# Reading mutations in a nanobody designed against serine acetyltransferase

The target is bacterial serine acetyltransferase, possibly a single domain of it: MKLIDTINAYQAKDPSATSKLEVLLYPGLWATGYYRIAHFLYQNKLHFIARLISIWARFVTGIEIHPGAIIGERFVIDHGMGIVIGGTSIIGDDVLMYHNVTLGATKMNNDQRHPTIQSKVTIGAGALILGDIIVEEGATIAAGAIVLANVPQNKTVFGLYK

The starting binder is a nanobody of 122 residues: QVQLQESGGGSVQAGGSLKLSCAASGRTSRPYVMGWFRQAPGQDREFVATIRWNGNTYYADSVKGRFTISRDNAKNTGYLQMNSLKPEDTAVYYCAAIVRVGGDLSLLRLYWGQGTQVTVSS

Co-folded model of the target and the binder:
């Protein structure tokens, strides 16, 4: 993890962040830090310990990231409480995600699948993005949206999108 | 299995009001999201309103200020108060609930009710 690049991304998205030291208080930064440790352990087959770290991170930050998720660089979480990111989720670079967002699956099939979020996507508070779908680069998901289908590049979606 | 039962639909004159109810039953925890969607003949199912477990509400632009969604968590029941009804609001209204299943918080089940007809006469 390139910590300074991530801190700079937070400052770029929040003009009220007057110092880099203030960003160190942000729950999203801590949640992604714990995730990087848990993900490394998960890739090395230490699933129980990886899950324990993710549960601890949820307890202290309010943000749940399954250690199996694949998350790119400069992931910015605004507020963060209530985020759930499922274990087969893929998140590109420079994604902005608000609180109460769920990247979830709708089926109990053995191929349980979570969304792919491409780079530079913005995801509004309370959005539900469900299933094996792709939210393409630069798309904007409005607050409260329920997204059940692929979202084209740079498109803004709201309400129920299928 | 979760079952959703809508009630409160019917016919009303333009400008009138109706209150829809949706009772969730079955072996489930409190629904994470309860919501209302509607479908007019020949059209796609349209988002109307949702309410989260924490009380946060979201409305379609076409119903803001006229419709109010609420929920009673003790009864696992959602409500949609529809005021100042217009003929354009005529549709089958579907209750929806999103429920977290088991210990995996990322596994969500979407359940639909059978629908209840709302008809607004001019």
């Amino acid at each position: 993890m390139k910590l300074i690049d991530t801190i700079n991304a937070y400052q770029a998205k929040d003009p009220s962040a007057t110092s880099k030291l203030e960003v160190l208080l942000y729950p999203g930064l801590w949640a992604t830090g714990y995730y990087r440790i848990a993900h490394f352990l998960y890739q090395n087959k230490l699933h129980f310990i990886a899950r324990l770290i993710s549960i601890w991170a949820r307890f202290v930050t309010g943000i749940e990231i399954h250690p199996g998720a694949i998350i790119g660089e400069r992931f910015v979480i605004d507020h963060g409480m209530g985020i759930v990111i499922g274990g087969t989720s893929i998140i590109g670079d420079d994604v902005l995600m608000y609180h109460n967002v769920t990247l979830g699956a709708t089926k109990m099939n053995n191929d349980q699948r979570h969304p792919t979020i491409q780079s530079k996507v913005t995801i509004g508070a309370g959005a539900l993005i469900l299933g094996d779908i792709i939210v393409e680069e630069g798309a904007t998901i409005a607050a409260g949206a329920i997204v059940l289908a692929n979202v084209p590049q740079n498109k803004t979606v709201f309400g129920l999108y299928k | 299995q979760v079952q959703l039962q809508e009630s409160g639909g019917g016919s009303v004159q333009a400008g009138g009001s109706l209150k829809l109810s949706c009772a969730a039953s079955g072996r489930t925890s409190r629904p994470y999201v309860m919501g209302w969607f509607r479908q007019a003949p020949g059209q796609d199912r349209e988002f109307v309103a949702t309410i989260r477990w924490n009380g946060n509400t979201y409305y379609a632009d076409s119903v803001k200020g006229r419709f109010t969604i609420s929920r009673d968590n003790a009864k696992n029941t959602g409500y949609l108060q529809m005021n100042s009804l217009k003929p354009e609001d005529t549709a089958v209204y579907y209750c929806a609930a999103i429920v977290r299943v088991g210990g995996d918080l990322s596994l969500l089940r979407l359940y639909w009710g059978q629908g209840t007809q709302v008809t607004v006469s001019s």

The site consists mostly of target loops, including H99–N100, T106–M108 and A143–G144, along with strand residues such as T102, A105 and L128, and R51 on a helix. Numbering runs sequentially along each chain and follows no antibody scheme.

All structures and outcomes here come from prediction, not measurement. The starting nanobody, which cannot be placed on the target with confidence, is the first lead.

## 1. R52→H

In which direction does R52→H, in the binder's CDR2, move predicted binding?

Upward: the variant improves on the start and becomes the current lead. With arginine there is no reliable complex, whereas H52 hydrogen-bonds to target N100 and rests against target G126. A compact polar ring plausibly fits this spot better than a long, charged side chain.

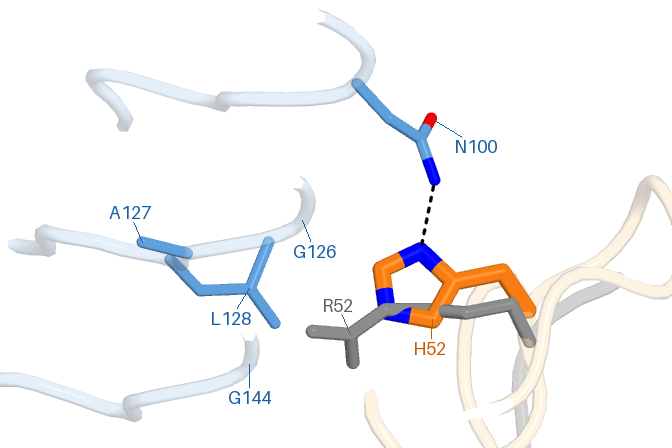
R52→H is shown near target N100, G126 and L128, with the old side chain gray, the new one orange and target residues blue. Dashes in these pictures mark polar contacts in a single prediction; the discussion ignores those that don't recur across predictions.

## 2. I98→L

Does I98→L, in CDR3, reduce the binder's predicted affinity?

Yes, it reduces it greatly. I98 lies against target L128 and I146, but with leucine the binder has no dependable placement. The two side chains are equal in size and similarly hydrophobic, so shape is the likely issue: isoleucine branches closer to the backbone.

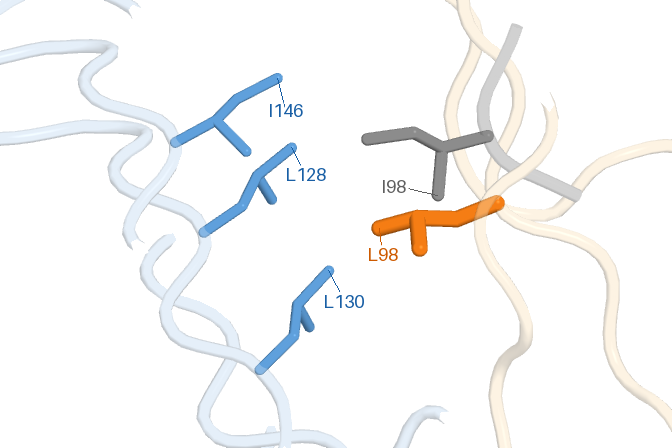
I98→L is shown with target L128, L130 and I146.

## 3. H52→W and Y58→R

How do the CDR2 mutations H52→W and Y58→R rate together?

Very harmful to binding, the prediction suggests. In the current lead, H52 bonds to target N100 and Y58 covers target A143 and G144; the variant has no convincing bound position. Tryptophan may be too bulky, or arginine a poor replacement for a ring over small residues, but their effects cannot be separated.

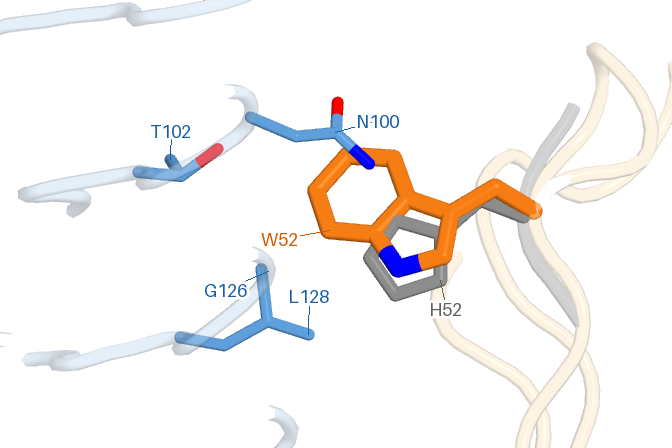
H52→W is laid onto the earlier design's pose, beside target N100, T102, G126 and L128.

## 4. L107→P

Which way does modelled binding go with L107→P in CDR3?

Sharply downward. Binder L107 lies along the target stretch from A105 to M108, and with proline no reliable complex emerges. Proline removes much of leucine's reach and restricts the backbone, which could disturb the main-chain hydrogen bonds that its neighbours make with target A105.

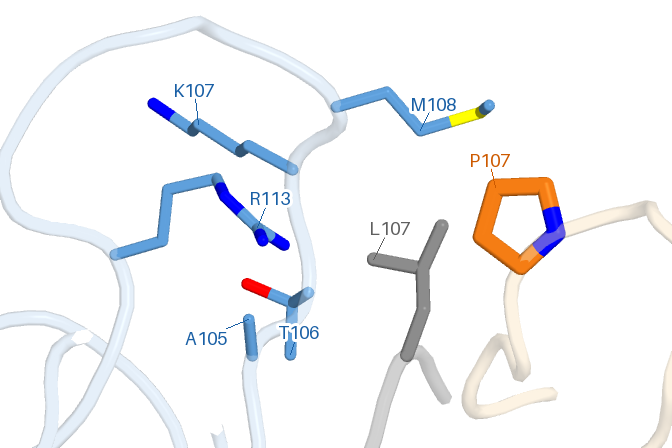
L107→P is laid onto the earlier design's pose, beside target A105, T106, K107 and M108.

## 5. V33→L and L105→I

Do V33→L in CDR1 and L105→I in CDR3 lower the expected affinity?

Yes, by a wide margin. In the current lead, V33 touches target L128 and L105 leans on target E64, while the variant's placement is uncertain. Both mutations preserve hydrophobic character, which points to length or branching as the trouble, though either position could be responsible.

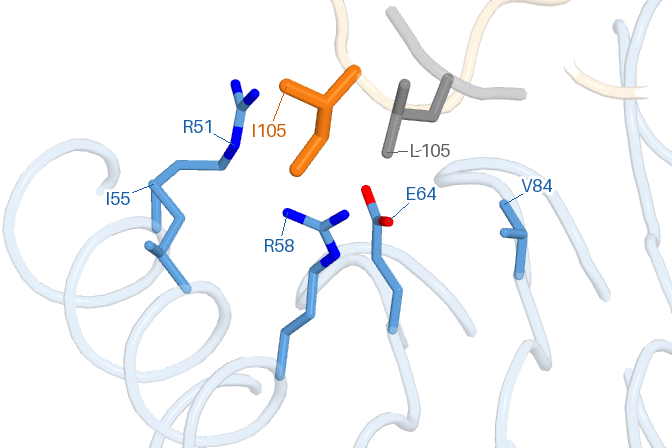
L105→I is shown with target R51, E64 and V84.

## 6. R100→P and L108→R

How should R100→P with L108→R, both in CDR3, be rated?

Strongly harmful to predicted binding. Binder R100 only grazes target V84 and T102, and binder L108 shares a backbone hydrogen bond with target A105. The variant finds no trustworthy position. Proline might distort the loop, or the new arginine might put charge where a nonpolar group fits better.

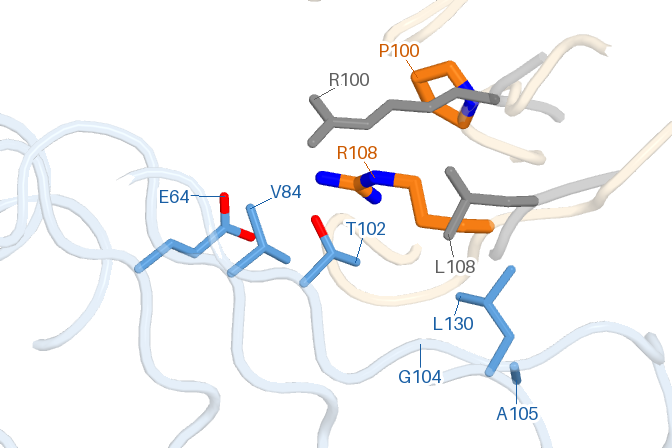
L108→R and R100→P are shown with target E64, V84, T102, A105 and L130.

## 7. I98→V and L107→W

In which direction do the CDR3 mutations I98→V and L107→W take computed binding?

Far downward. The current lead sets I98 against target L128 and I146, and L107 along target A105 to M108; the variant cannot be placed reliably. Valine may leave a gap at the first patch and tryptophan may crowd the second, but neither mutation is isolated here.

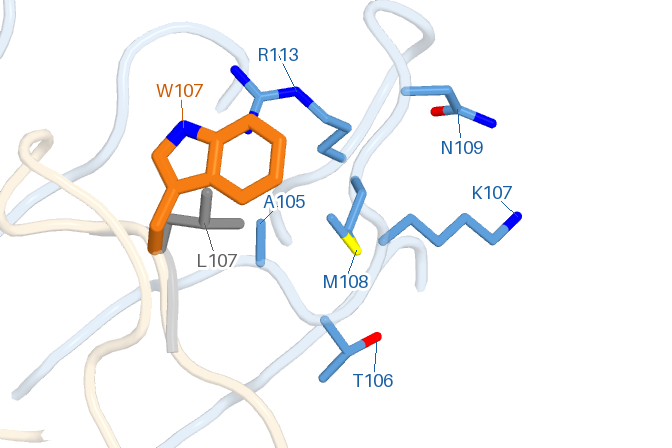
L107→W is shown with target A105 to N109 and R113.

## 8. N54→Q and S106→F

Is predicted affinity reduced by N54→Q in CDR2 together with S106→F in CDR3?

Yes, severely. Binder N54 merely brushes target N100, while binder S106 hydrogen-bonds to target H114 and, backbone to backbone, to target A105. No well-defined complex remains in the variant. Replacing a small serine with a rigid ring could cause crowding, although the longer glutamine may also contribute.

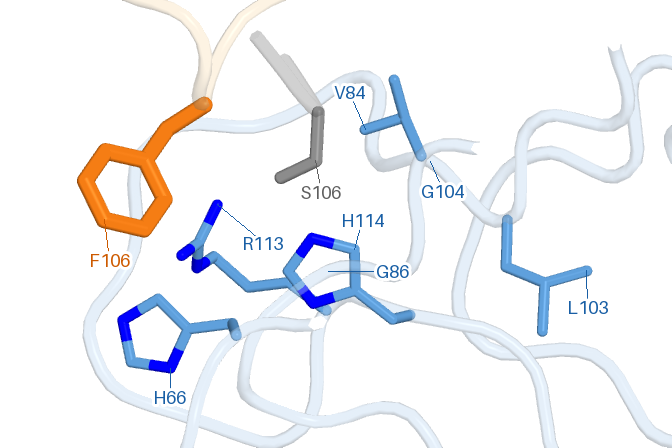
S106→F is laid onto the earlier design's pose, among target H66, V84, G104 and H114.

## 9. V101→A

How does V101→A in CDR3 rate as a change to binding?

Beneficial, by prediction, and it joins H52 in the current lead. Neither valine nor alanine keeps a steady contact with the target, so direct contacts do not explain the gain. Elsewhere, binder L108 now meets target T102, and binder V33 loses touch with target L128. The smaller side chain may let the loop settle differently.

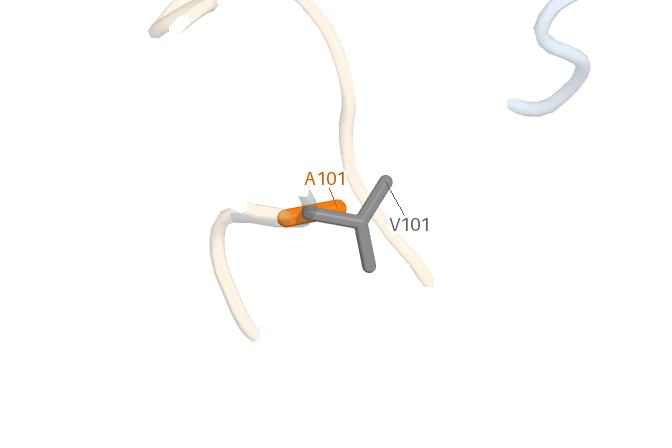
V101→A is shown with no target residue close enough to be drawn.

## 10. R100→S and L107→Y

Where does modelled binding move with R100→S and L107→Y in CDR3?

Steeply downward. In the current lead, R100 hydrogen-bonds to target T102 and L107 still follows target A105 to M108. The variant lacks a credible bound arrangement. Serine may be too short to keep the bond, and tyrosine may fit the target loop less well than leucine; either could account for the loss.

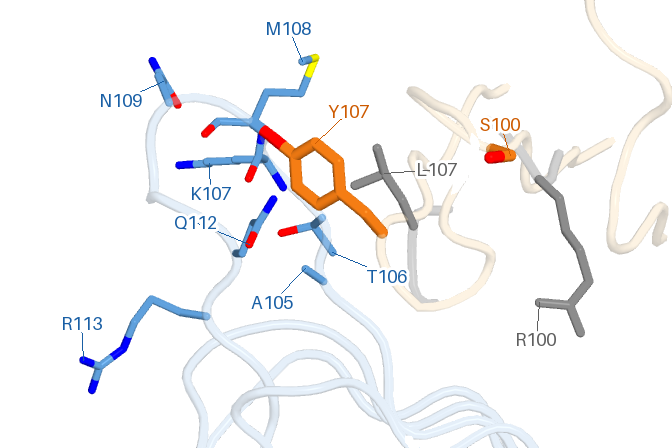
L107→Y and R100→S are shown with target A105 to N109, Q112 and R113.

## 11. I98→V and S106→L

Do I98→V and S106→L, both in CDR3, reduce the expected affinity?

Yes, they reduce it. Binder V98 only skims target L128, where isoleucine engages both L128 and I146. Binder L106 keeps the backbone bond to target A105, but trades serine's bond to target H114 for contact with target V84, G86 and G104.

The whole binder shifts: its F37 and Y58 gain target I146 and A125 respectively, while its Y32 and L105 lose target L128 and V84. The new contacts apparently fail to repay what is lost.

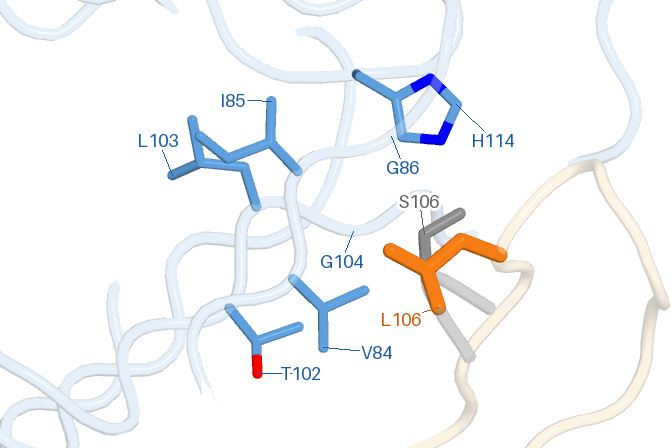
S106→L is shown with target V84, G86, G104 and H114.

## 12. N56→E and R109→L

What rating fits N56→E in CDR2 combined with R109→L in CDR3?

Highly beneficial to predicted binding, and both pass into the current lead. Binder N56 has no lasting target contact, whereas E56 hydrogen-bonds to target H99, plausibly because glutamate reaches farther. Binder R109 lightly touches target T106 and M108, and leucine keeps only the touch on T106.

Binder Y32 and H52 also gain steady hydrogen bonds to target N100, and binder L108 takes over from Y32 against target L128. Removing a positive charge near target K107 might help too, but neither mutation can be credited alone.

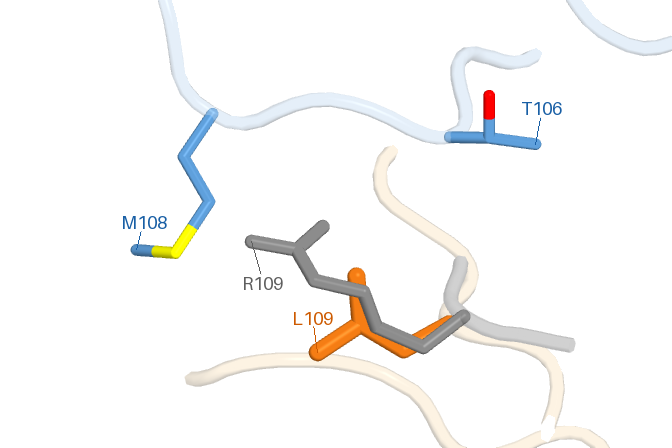
R109→L is shown with target T106 and M108.

## 13. L107→S

In which direction does L107→S in CDR3 change computed binding?

Downward: it deteriorates. Leucine spans target A105 to M108, while serine scarcely reaches A105, and neighbouring binder L108 loses contact with target L128. This single mutation suggests that leucine's nonpolar bulk both covers the target loop and helps position the next binder residue.

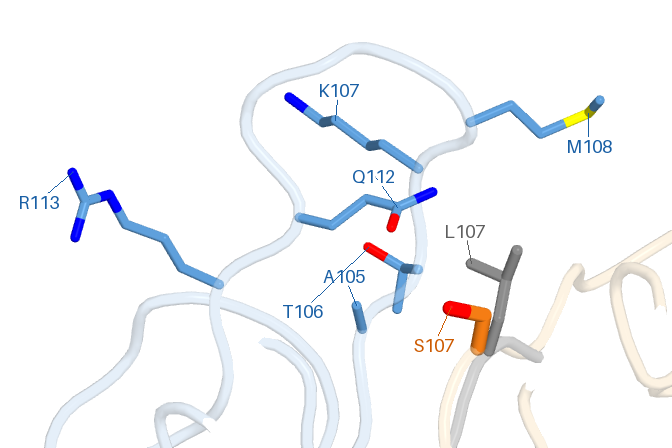
L107→S is shown with target A105, T106, K107 and M108.

## 14. Y58→F and L108→F

Does pairing Y58→F in CDR2 with L108→F in CDR3 reduce predicted affinity?

No, it raises it, and both enter the current lead. Binder F58 gives up tyrosine's hydrogen bond to the target A125 backbone but still covers target A125, G126, A143 and G144. Binder F108 keeps the backbone bond to target A105 and contact with target T102 and L130, exchanging L128 for G104.

Binder Y32 and V33 now meet target L128, and Y32 moves its hydrogen bond from target N100 to T102. Binder L105 loses target V84, and binder S106 its bond to target H114. Flat rings may suit these glycine-containing surfaces, though each mutation's share is unknown.

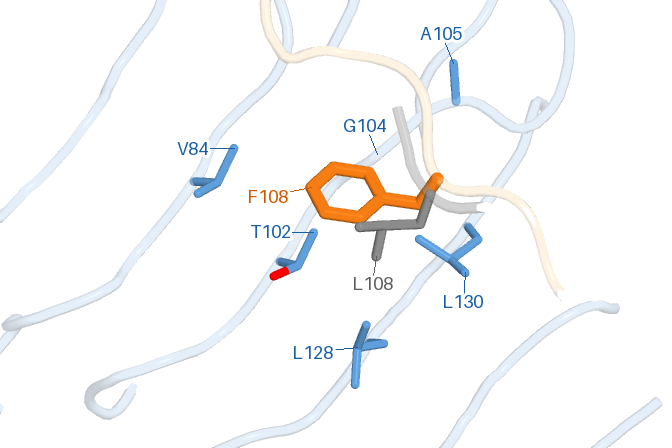
L108→F is shown with target T102, G104, A105, L128 and L130.

## 15. T50→F and L109→V

How do T50→F in CDR2 and L109→V in CDR3 rate as a pair?

Very harmful to modelled binding. Binder T50 and L109 make only glancing contact with target I146 and T106 respectively, yet the variant cannot be positioned with confidence. Those light contacts explain little. Phenylalanine may lack room, or valine's branching may alter CDR3.

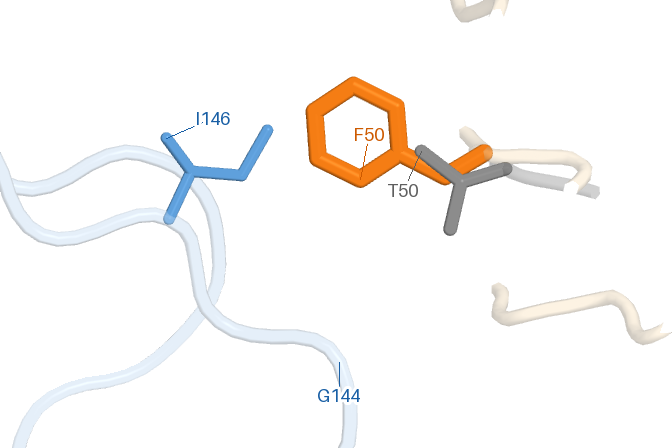
T50→F is shown with target G144 and I146.

## What the target wants from a binder

The best design is variant 14, which carries R52→H, N56→E, Y58→F, V101→A, L108→F and R109→L. It has a confidently modelled interface and is predicted to bind far better than the start.

Its sequence is: QVQLQESGGGSVQAGGSLKLSCAASGRTSRPYVMGWFRQAPGQDREFVATIHWNGETFYADSVKGRFTISRDNAKNTGYLQMNSLKPEDTAVYYCAAIVRAGGDLSLFLLYWGQGTQVTVSS

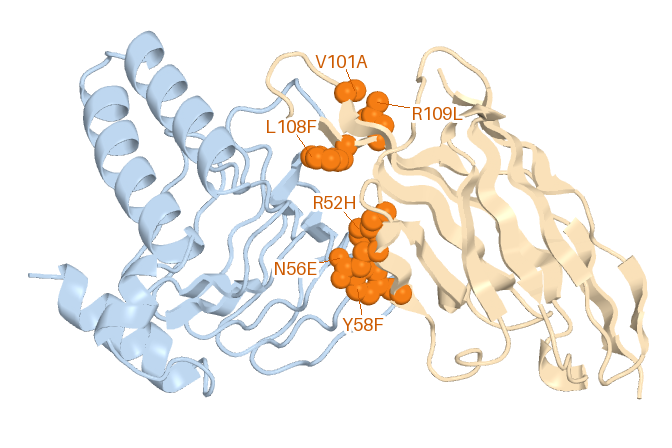
The final complex shows the target in pale blue, the binder in pale orange and side chains that differ from the start as orange spheres.

In CDR2, the predictions favor hydrogen-bonding side chains: binder H52, W53 and E56 all engage target N100, and E56 also reaches target H99. They favor an aromatic ring at binder 58, over the target's alanines and glycines, where a hydroxyl appears dispensable.

In CDR3, they favor S106 and F108 bonding through their backbones to target A105, with leucine between them lying along the target loop. Binder I98, Y32 and V33 gather around the hydrophobic target L128. Binder R100 and D104 form salt bridges with target E64 and R51 respectively, while framework F37, F47 and W112 cover target G159 and L160. Alanine at binder 101 is favored despite making no steady contact, as is leucine at 109 when introduced with E56.

The predictions disfavor leucine at binder 98 and proline or serine at 107. With less certainty, since these come in pairs, they also disfavor large rings at 50, 52, 106 and 107, arginine at 58 or 108, valine at 98, and replacing R100. On this surface, a hydrophobic side chain appears to help only when its shape also fits.